# Editing an antibody Fv against polyribonucleotide nucleotidyltransferase

Target, from a gammaproteobacterial polyribonucleotide nucleotidyltransferase: MKIAATDGEKAKYAIRRIEEITAEIEVGRIYNGKVTRIVDFGAFVAIGGGKEGLVHISQIADKRVEKVTDYLQMNQEVPVKVLEVDRQGRVRLSIKEATEQSSAAPEAPVAEQGE

Starting antibody Fv: VH: EVQLVESGAEVKKPGSSVKVSCKASGGTTFWIVISWVRQAPGQGLEWMGRILIEFDDTRYAQKFQGRVTITADESTSTAYMELSSLRSEDTAVYYCARSRVIGNIVPMAYWGQGTTVTVSS VL: QSALTQPASVSGSLGQSVTISCTGTSSNIGHSNNVSWYQQHPGKAPNLMIYDSNRASGVSNRFSGSKSGNTASLTISGLQAEDEADYYCSSLAENYTTVFGGGTKLTVL

Modelled complex:
Amino acid sequence: MKIAATDGEKAKYAIRRIEEITAEIEVGRIYNGKVTRIVDFGAFVAIGGGKEGLVHISQIADKRVEKVTDYLQMNQEVPVKVLEVDRQGRVRLSIKEATEQSSAAPEAPVAEQGE
Amino acid sequence: EVQLVESGAEVKKPGSSVKVSCKASGGTTFWIVISWVRQAPGQGLEWMGRILIEFDDTRYAQKFQGRVTITADESTSTAYMELSSLRSEDTAVYYCARSRVIGNIVPMAYWGQGTTVTVSS
Amino acid sequence: QSALTQPASVSGSLGQSVTISCTGTSSNIGHSNNVSWYQQHPGKAPNLMIYDSNRASGVSNRFSGSKSGNTASLTISGLQAEDEADYYCSSLAENYTTVFGGGTKLTVL
């Protein structure tokens, strides 16, 4: 720890702030994101620590999305999964892969039971 | 600074195809959106389509759907536009343009020098 | 040919102001679509001037853009000789394709 502080609480706070800023983005991890910009091909989503990634329009939902604004709005909080981080620091995100399955079981069509 | 360099001029016969390249260099490169815009002699600008290189995500103007193919090689930051079944009306200067993502807007901020394609028998 | 309608030409004297209109439909201008303006001098590639209501980097504050209903406008104040050029509007239509206006030749008298 390189930070000197006048008391223990200030030191803990400063260390936490540094750790948040320097934390690496983990591929496969789900973050609580916030939509910061919307363009025709997707939405940019902040995931904390000054880091941002792109949710491509194909990654918004499990169906064809024709307009980003039909599903997302500025400042919306949305869970996102990190798909990839390239060498330039560009982060690819997915909403559809971060979204939990519905309460219905995914393996069987409804005709299997109850009919 | 961002620079776009297009391939050289082409002279083509009707019914053939042309493939124009556009190499992007310079600047801080985030998401790369390359558009293709043509201009026939004495005419206005006509948007043909675009690609978001990192996702191979293409869109085409309806007029060119089925005749234009836009591809890219991310490793060289180069986009390509291929126009097939050429006609004399396809004689034009073909520009590539790179967009910037500025807030919520993706304007065509940087332009290549243009590639003249002449279609004649 | 063009999906956006511009006058074929406009003219103004040095030091005056001119406005170039760009009219479309609710699907390409009036429905919160972003409109950009490009300047093209003869023999040169187009140059981005305005995106929505913002000036591109290095563009004089004599250029301003606005939109009302299905019409976007480029206003050039304090006309100078170098403003003589062709001007094109463009928008991202609702089907996420870009369309251009037919272009306006500005003559500075």
């Amino acid at each position: 720890m390189k930070i000197a502080a006048t008391d223990g609480e200030k030191a803990k706070y400063a260390i936490r702030r540094i750790e948040e800023i320097t934390a690496e983005i983990e591929v496969g991890r789900i973050y609580n994101g916030k939509v910061t910009r919307i363009v025709d091909f997707g939405a940019f989503v902040a995931i904390g620590g000054g880091k941002e990634g792109l949710v491509h329009i194909s990654q918004i939902a499990d169906k064809r999305v024709e307009k980003v604004t039909d599903y997302l709005q500025m400042n919306q909080e949305v869970p996102v999964k990190v798909l990839e981080v390239d060498r330039q620091g560009r982060v690819r995100l997915s909403i559809k892969e971060a979204t939990e399955q519905s309460s219905a079981a995914p393996e069987a069509p409804v005709a299997e039971q109850g009919e | 600074e961002v620079q776009l360099v297009e391939s050289g001029a082409e002279v083509k016969k009707p019914g053939s195809s042309v493939k124009v390249s556009c190499k992007a260099s310079g600047g801080t490169t985030f998401w790369i959106v390359i558009s293709w815009v043509r201009q026939a002699p004495g005419q206005g600008l006509e948007w043909m389509g675009r690609i978001l290189i990192e996702f191979d995500d293409t869109r085409y103007a309806q007029k060119f759907q089925g005749r234009v193919t836009i591809t890219a090689d991310e490793s060289t930051s180069t986009a390509y536009m291929e126009l097939s079944s050429l006609r004399s009306e396809d004689t034009a200067v073909y520009y590539c343009a790179r967009s910037r993502v500025i807030g919520n807007i993706v304007p065509m901020a940087y332009w290549g020098q243009g590639t003249t394609v002449t279609v004649s028998s | 040919q063009s999906a956006l309608t511009q006058p074929a030409s406009v003219s103004g004297s040095l030091g005056q102001s001119v406005t170039i209109s760009c009219t479309g439909t609710s699907s390409n201008i009036g429905h919160s679509n972003n409109v950009s303006w490009y300047q093209q001098h003869p023999g040169k590639a187009p140059n981005l001037m305005i995106y929505d209501s913002n000036r591109a980097s290095g563009v004089s504050n004599r250029f301003s853009g606005s939109k009302s209903g299905n019409t976007a406008s480029l206003t050039i104040s304090g006309l100078q000789a170098e403003d003589e050029a062709d001007y094109y509007c463009s928008s991202l239509a609702e089907n996420y394709t870009t369309v251009f206006g037919g272009g306006t030749k500005l003559t500075v008298l």

The site on the target combines hydrophobic residues (Val39, Phe44 and Leu54 in strands, Phe41 in a loop) with polar and charged ones, including Asp40, His56, Lys67, Arg90 and Arg92. Numbering is sequential along each chain. All structures and binding outcomes here are a model's predictions, presumably reasonable but not measured.

## Step 1: heavy-chain F55L

Phe55 in CDR-H2 rests against target Leu54, His56 and Arg92. Can you predict the outcome of F55L on complex formation?

Prediction: Complex formation is predicted to be disfavoured. Leucine still reaches His56 and Arg92 but loses target Leu54, suggesting that the broader ring covers this surface better. Phe55 stays.

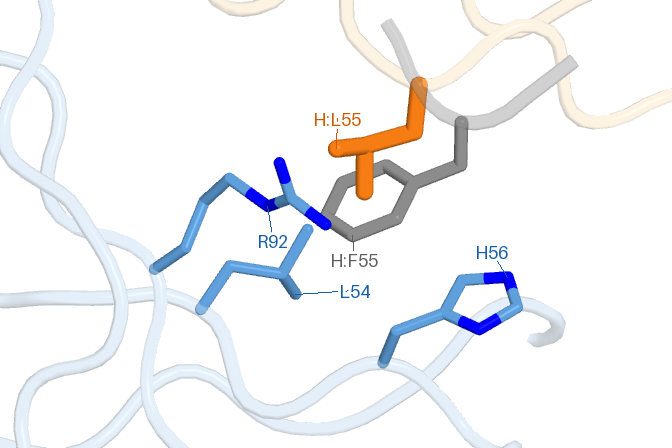
Heavy-chain F55L, with the old side chain in gray, the new one in orange, and target Leu54, His56 and Arg92 in blue. Each close-up shows one of several predicted models, with close polar atoms joined by dashes; the discussion ignores those that don't recur across predictions.

## Step 2: heavy-chain L52A

Leu52 in CDR-H2 lies against target Phe41. What is the expected binding outcome of L52A?

Prediction: Probably greatly diminished binding. The variant cannot be placed reliably on the target. Alanine presumably fails to reproduce leucine's close fit to the ring, and Leu52 stays.

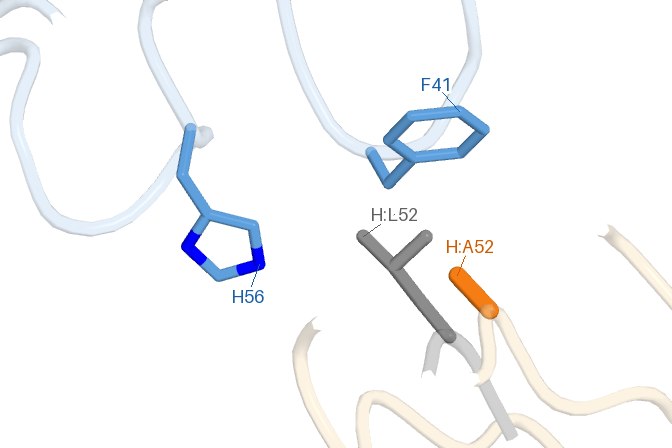
Heavy-chain L52A with target Phe41 and His56.

## Step 3: heavy-chain W31Q

Trp31 in CDR-H1 spans target Phe44, Leu54, Arg90, Val91 and Arg92. How would binding shift if the binder took on W31Q?

Prediction: It would likely weaken sharply. Glutamine keeps only Phe44 and Leu54. Heavy-chain Thr28 and Phe30 gain contacts, but losses elsewhere include the salt bridge from heavy-chain Glu54 to target Arg90. The large indole seems to anchor this region and is retained.

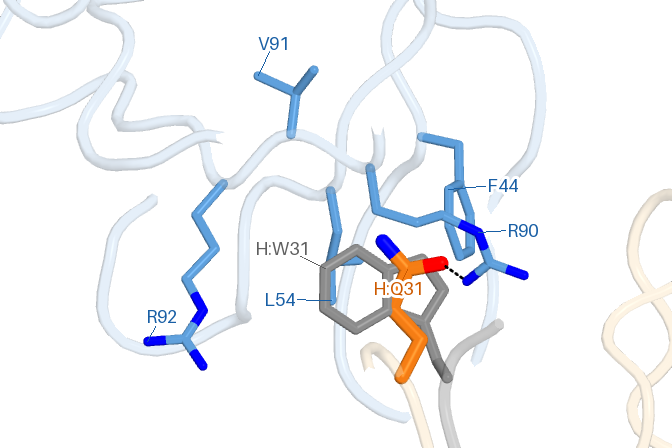
Heavy-chain W31Q with target Phe44, Leu54, Arg90, Val91 and Arg92.

## Step 4: heavy-chain T29F

Thr29 in CDR-H1 only grazes target Gln88 and Arg90. What effect on complex formation do you predict for T29F?

Prediction: Complex formation is predicted to be favoured. Phenylalanine settles against Gln88, probably burying surface that threonine could hardly reach. T29F is carried forward in the best design so far.

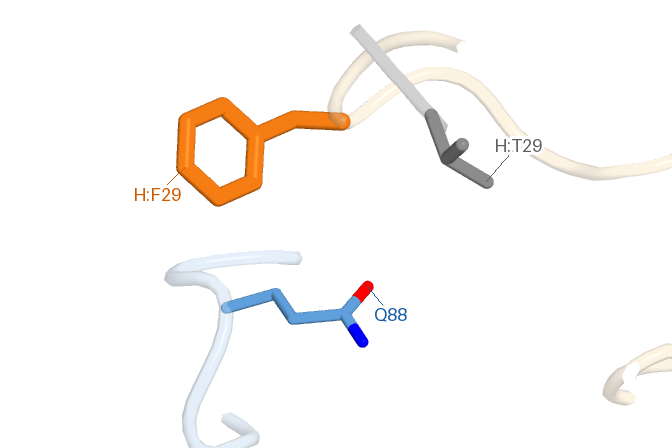
Heavy-chain T29F with target Gln88.

## Step 5: light-chain E94S

Glu94 in CDR-L3 forms a salt bridge with target Lys67. What is the expected binding outcome of E94S?

Prediction: Probably unchanged binding relative to the best design so far. Serine gives up the bridge and merely brushes Lys67. Water may compete for these charges enough that pairing adds little. The edit is not kept.

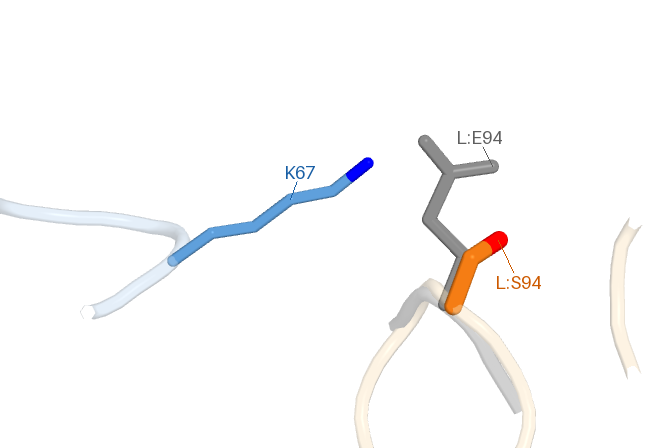
Light-chain E94S with target Lys67.

## Step 6: heavy-chain E54Q

Glu54 in CDR-H2 lies along target Arg90, forms a salt bridge with it, and has a backbone hydrogen bond with target Arg92. How would binding shift with E54Q?

Prediction: It would likely weaken greatly. Glutamine preserves the packing and the hydrogen bond but not the salt bridge, which points to the negative charge as the important feature. Glutamate stays.

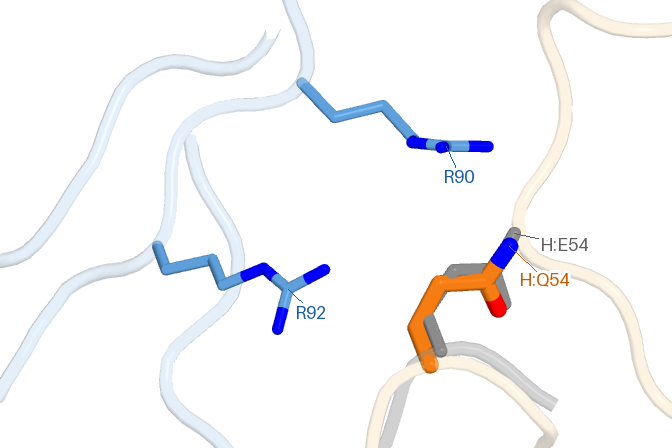
Heavy-chain E54Q with target Arg90 and Arg92.

## Step 7: heavy-chain L52I

L52I replaces the CDR-H2 leucine touching target Phe41 with its isomer. Can you predict the outcome for complex formation?

Prediction: Complex formation is predicted to be strongly disfavoured. No dependable bound arrangement emerges. Isoleucine is similarly hydrophobic but branches nearer the backbone, so shape appears to matter here. Leu52 remains.

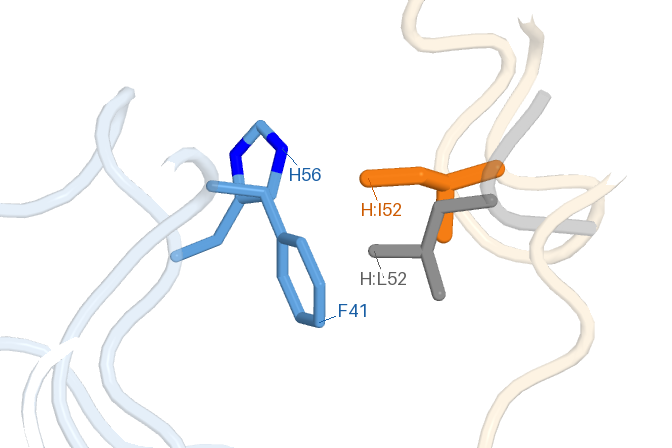
Heavy-chain L52I with target Phe41 and His56.

## Step 8: heavy-chain W31E

Trp31 in CDR-H1 contacts target Arg90 and Arg92 as well as Phe44, Leu54 and Val91. What is the expected binding outcome of W31E?

Prediction: Probably much diminished binding. The modelled complex is too uncertain to assign contacts. Any attraction to the arginines apparently cannot replace the broad aromatic surface, which glutamine also lacks. Trp31 stays.

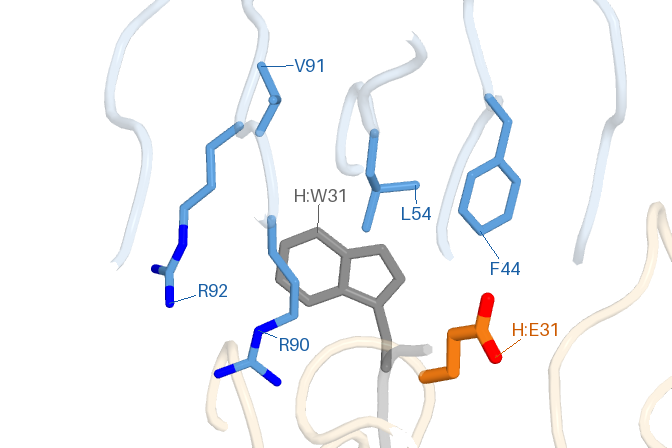
Heavy-chain W31E, overlaid on the earlier design's pose, with target Phe44, Leu54, Arg90, Val91 and Arg92.

## Step 9: heavy-chain R50N

Arg50 in CDR-H2 makes a salt bridge with target Asp40. How would binding shift if the binder took on R50N?

Prediction: It would likely weaken severely. The binder's placement becomes uncertain, plausibly because short, neutral asparagine has neither the reach nor the charge to pair with Asp40. Arg50 is retained.

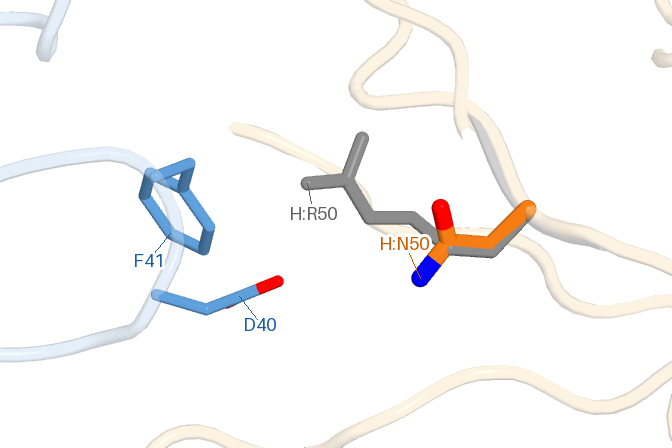
Heavy-chain R50N, overlaid on the earlier design's pose, with target Asp40 and Phe41.

## Step 10: heavy-chain N104W

Asn104 in CDR-H3 hydrogen-bonds to the backbone of target Ile38. What do you predict N104W does to complex formation?

Prediction: Complex formation is predicted to be heavily disfavoured. Tryptophan leans on target Arg37, the hydrogen bond disappears, and heavy-chain Ile105 replaces Val106 against target Val39. The new packing seemingly cannot make up for a bond that positions the loop. Asn104 stays.

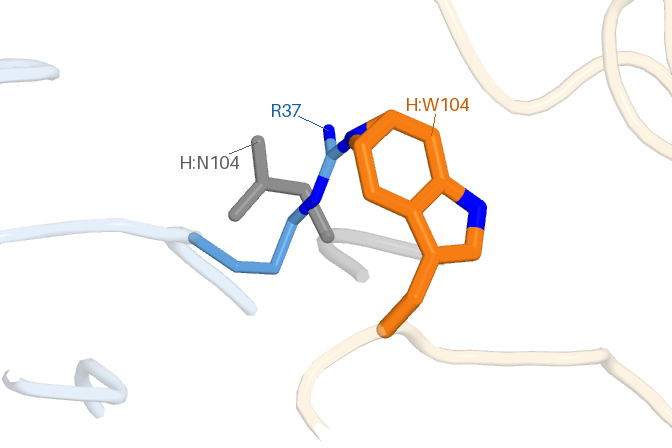
Heavy-chain N104W with target Arg37, the old binder overlaid on the new pose.

## Step 11: heavy-chain L52W

L52W puts an aromatic side chain where CDR-H2 Leu52 meets target Phe41. What is the expected binding outcome?

Prediction: Probably far weaker binding. No trustworthy pose results, perhaps because tryptophan crowds the space. With smaller, differently branched and larger replacements all faring badly, the position appears to need leucine's particular shape. Leu52 is kept.

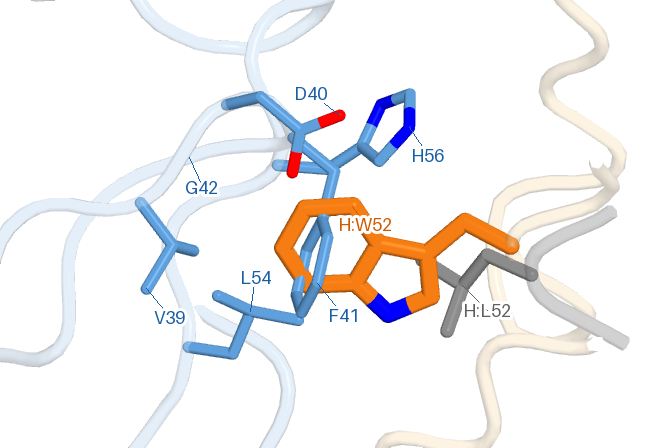
Heavy-chain L52W, overlaid on the earlier design's pose, with target Val39 to Gly42, Leu54 and His56.

## Step 12: heavy-chain G103A

Gly103 in CDR-H3 makes only glancing contact with target Arg37 and Val39. How would binding shift with G103A?

Prediction: It would likely weaken. Alanine touches the same residues just as lightly, so the contacts do not explain the loss. The loop may need glycine's backbone freedom. Gly103 stays.

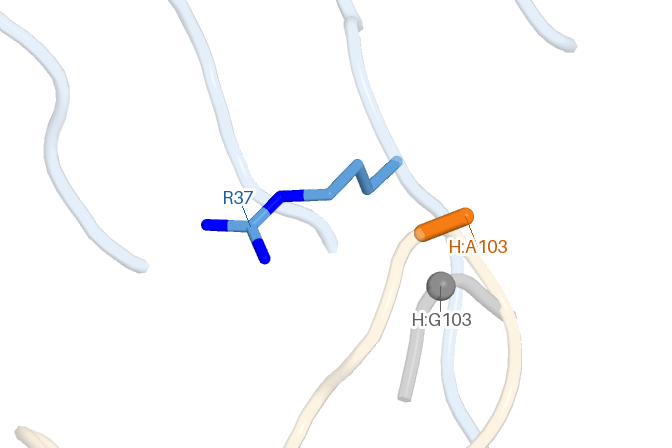
Heavy-chain G103A with target Arg37.

## Step 13: heavy-chain N104I

N104I swaps CDR-H3 Asn104, which hydrogen-bonds to the backbone of target Ile38, for a nonpolar residue of roughly similar size. Can you predict the effect on complex formation?

Prediction: Complex formation is predicted to be strongly disfavoured. Isoleucine only skims target Arg37, and heavy-chain Ile105 again takes over target Val39 from Val106. Both replacements lose the hydrogen bond, making that a likelier cause than bulk alone. Asn104 remains.

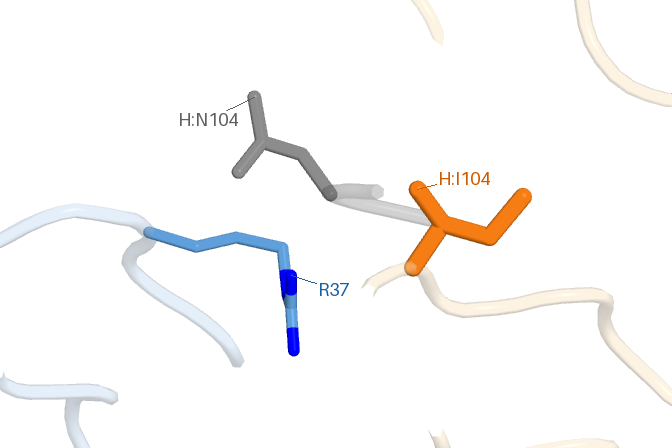
Heavy-chain N104I with target Arg37, the old binder overlaid on the new pose.

## Step 14: heavy-chain V33L

Val33 in CDR-H1 sits against target Phe41. What is the expected binding outcome of V33L?

Prediction: Probably improved binding. Leucine contacts the same ring, so no new partner explains the gain, though its longer side chain may fit more snugly. V33L joins T29F in the best design so far.

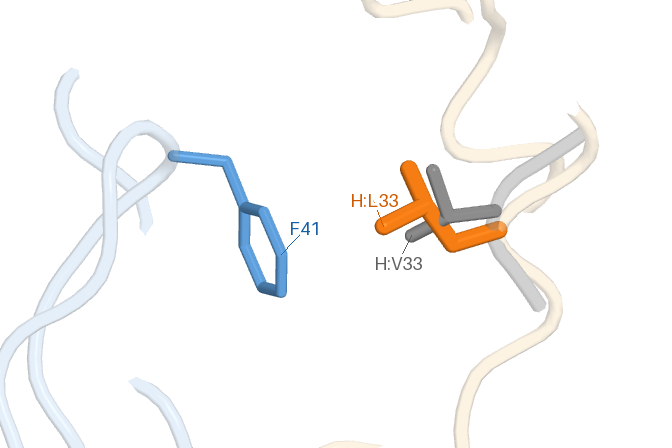
Heavy-chain V33L with target Phe41.

## Step 15: light-chain Y96R

Tyr96 in CDR-L3 rests on target Asp40 and Lys67. How would binding shift if the binder took on Y96R?

Prediction: It would probably not shift appreciably. Arginine packs against target Asp40 and Ile57, adding a salt bridge to Asp40 and a hydrogen bond to its backbone. Heavy-chain Asn104 also gains packing with target Ile38. However, the Lys67 contact goes, and like charges draw close: heavy-chain Arg59 to target Arg64, and heavy-chain Glu74 to target Asp86. These changes may cancel out. Tyr96 stays.

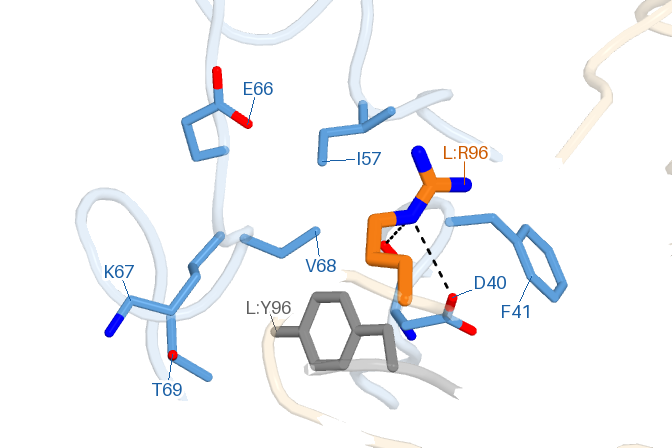
Light-chain Y96R with target Asp40, Phe41, Ile57 and Glu66 to Thr69.

## Step 16: heavy-chain R59D

Arg59 in CDR-H2 lightly touches target Asp40 and Glu66. What outcome for complex formation do you predict from R59D?

Prediction: Complex formation is predicted to be greatly disfavoured. The model finds no convincing placement. Aspartate probably repels the two acidic target residues, since charge acts even without close packing. Arg59 is retained.

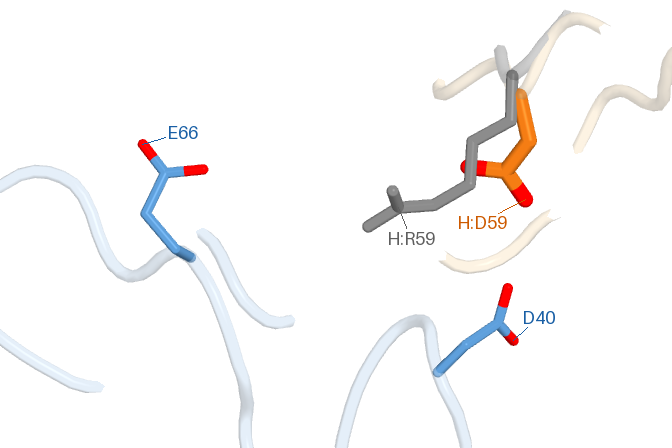
Heavy-chain R59D, overlaid on the earlier design's pose, with target Asp40 and Glu66.

## The resulting design: heavy-chain T29F/V33L

The best design overall carries heavy-chain T29F/V33L. It is predicted to bind far better than the start, and its interface is modelled with confidence.

Its sequence: VH: EVQLVESGAEVKKPGSSVKVSCKASGGTFFWILISWVRQAPGQGLEWMGRILIEFDDTRYAQKFQGRVTITADESTSTAYMELSSLRSEDTAVYYCARSRVIGNIVPMAYWGQGTTVTVSS VL: QSALTQPASVSGSLGQSVTISCTGTSSNIGHSNNVSWYQQHPGKAPNLMIYDSNRASGVSNRFSGSKSGNTASLTISGLQAEDEADYYCSSLAENYTTVFGGGTKLTVL

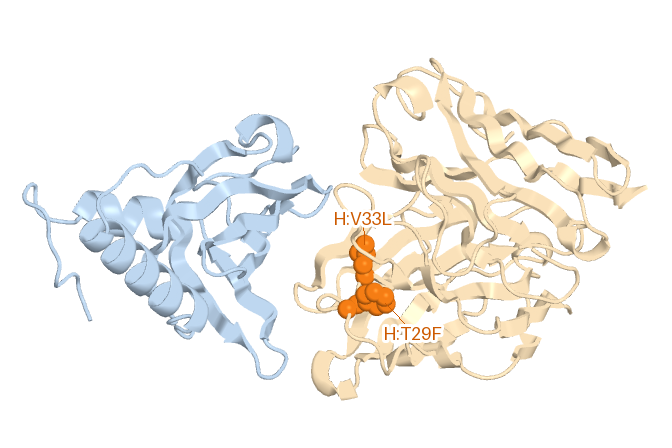
The whole final complex, with the target in pale blue, the binder in pale orange and the heavy-chain T29F/V33L side chains as orange spheres.

## What this target wants from a binder

The predictions favour closely fitted hydrophobic side chains from the heavy chain: Trp31 across target Phe44, Leu54 and Arg90 to Arg92; Phe55 over target Leu54, His56 and Arg92; and leucines at 33 and 52 against target Phe41. Heavy-chain Phe29 is also favoured, although its contact with target Gln88 is not evident in the final model.

They also favour specific polar partners on the heavy chain: acidic Glu54 for target Arg90, basic Arg50 and Arg59 near target Asp40, and Asn104 for the backbone of target Ile38. Light-chain positions 94 and 96 look more tolerant, since losing or gaining a salt bridge there barely changes predicted binding.

The heavy-chain changes to avoid, by these predictions, are replacing the aromatics at 31 and 55 with smaller side chains, reshaping Leu52, removing the charge at 50 or 54, reversing it at 59, adding a side chain to Gly103, and trading the hydrogen bond of Asn104 for hydrophobic bulk.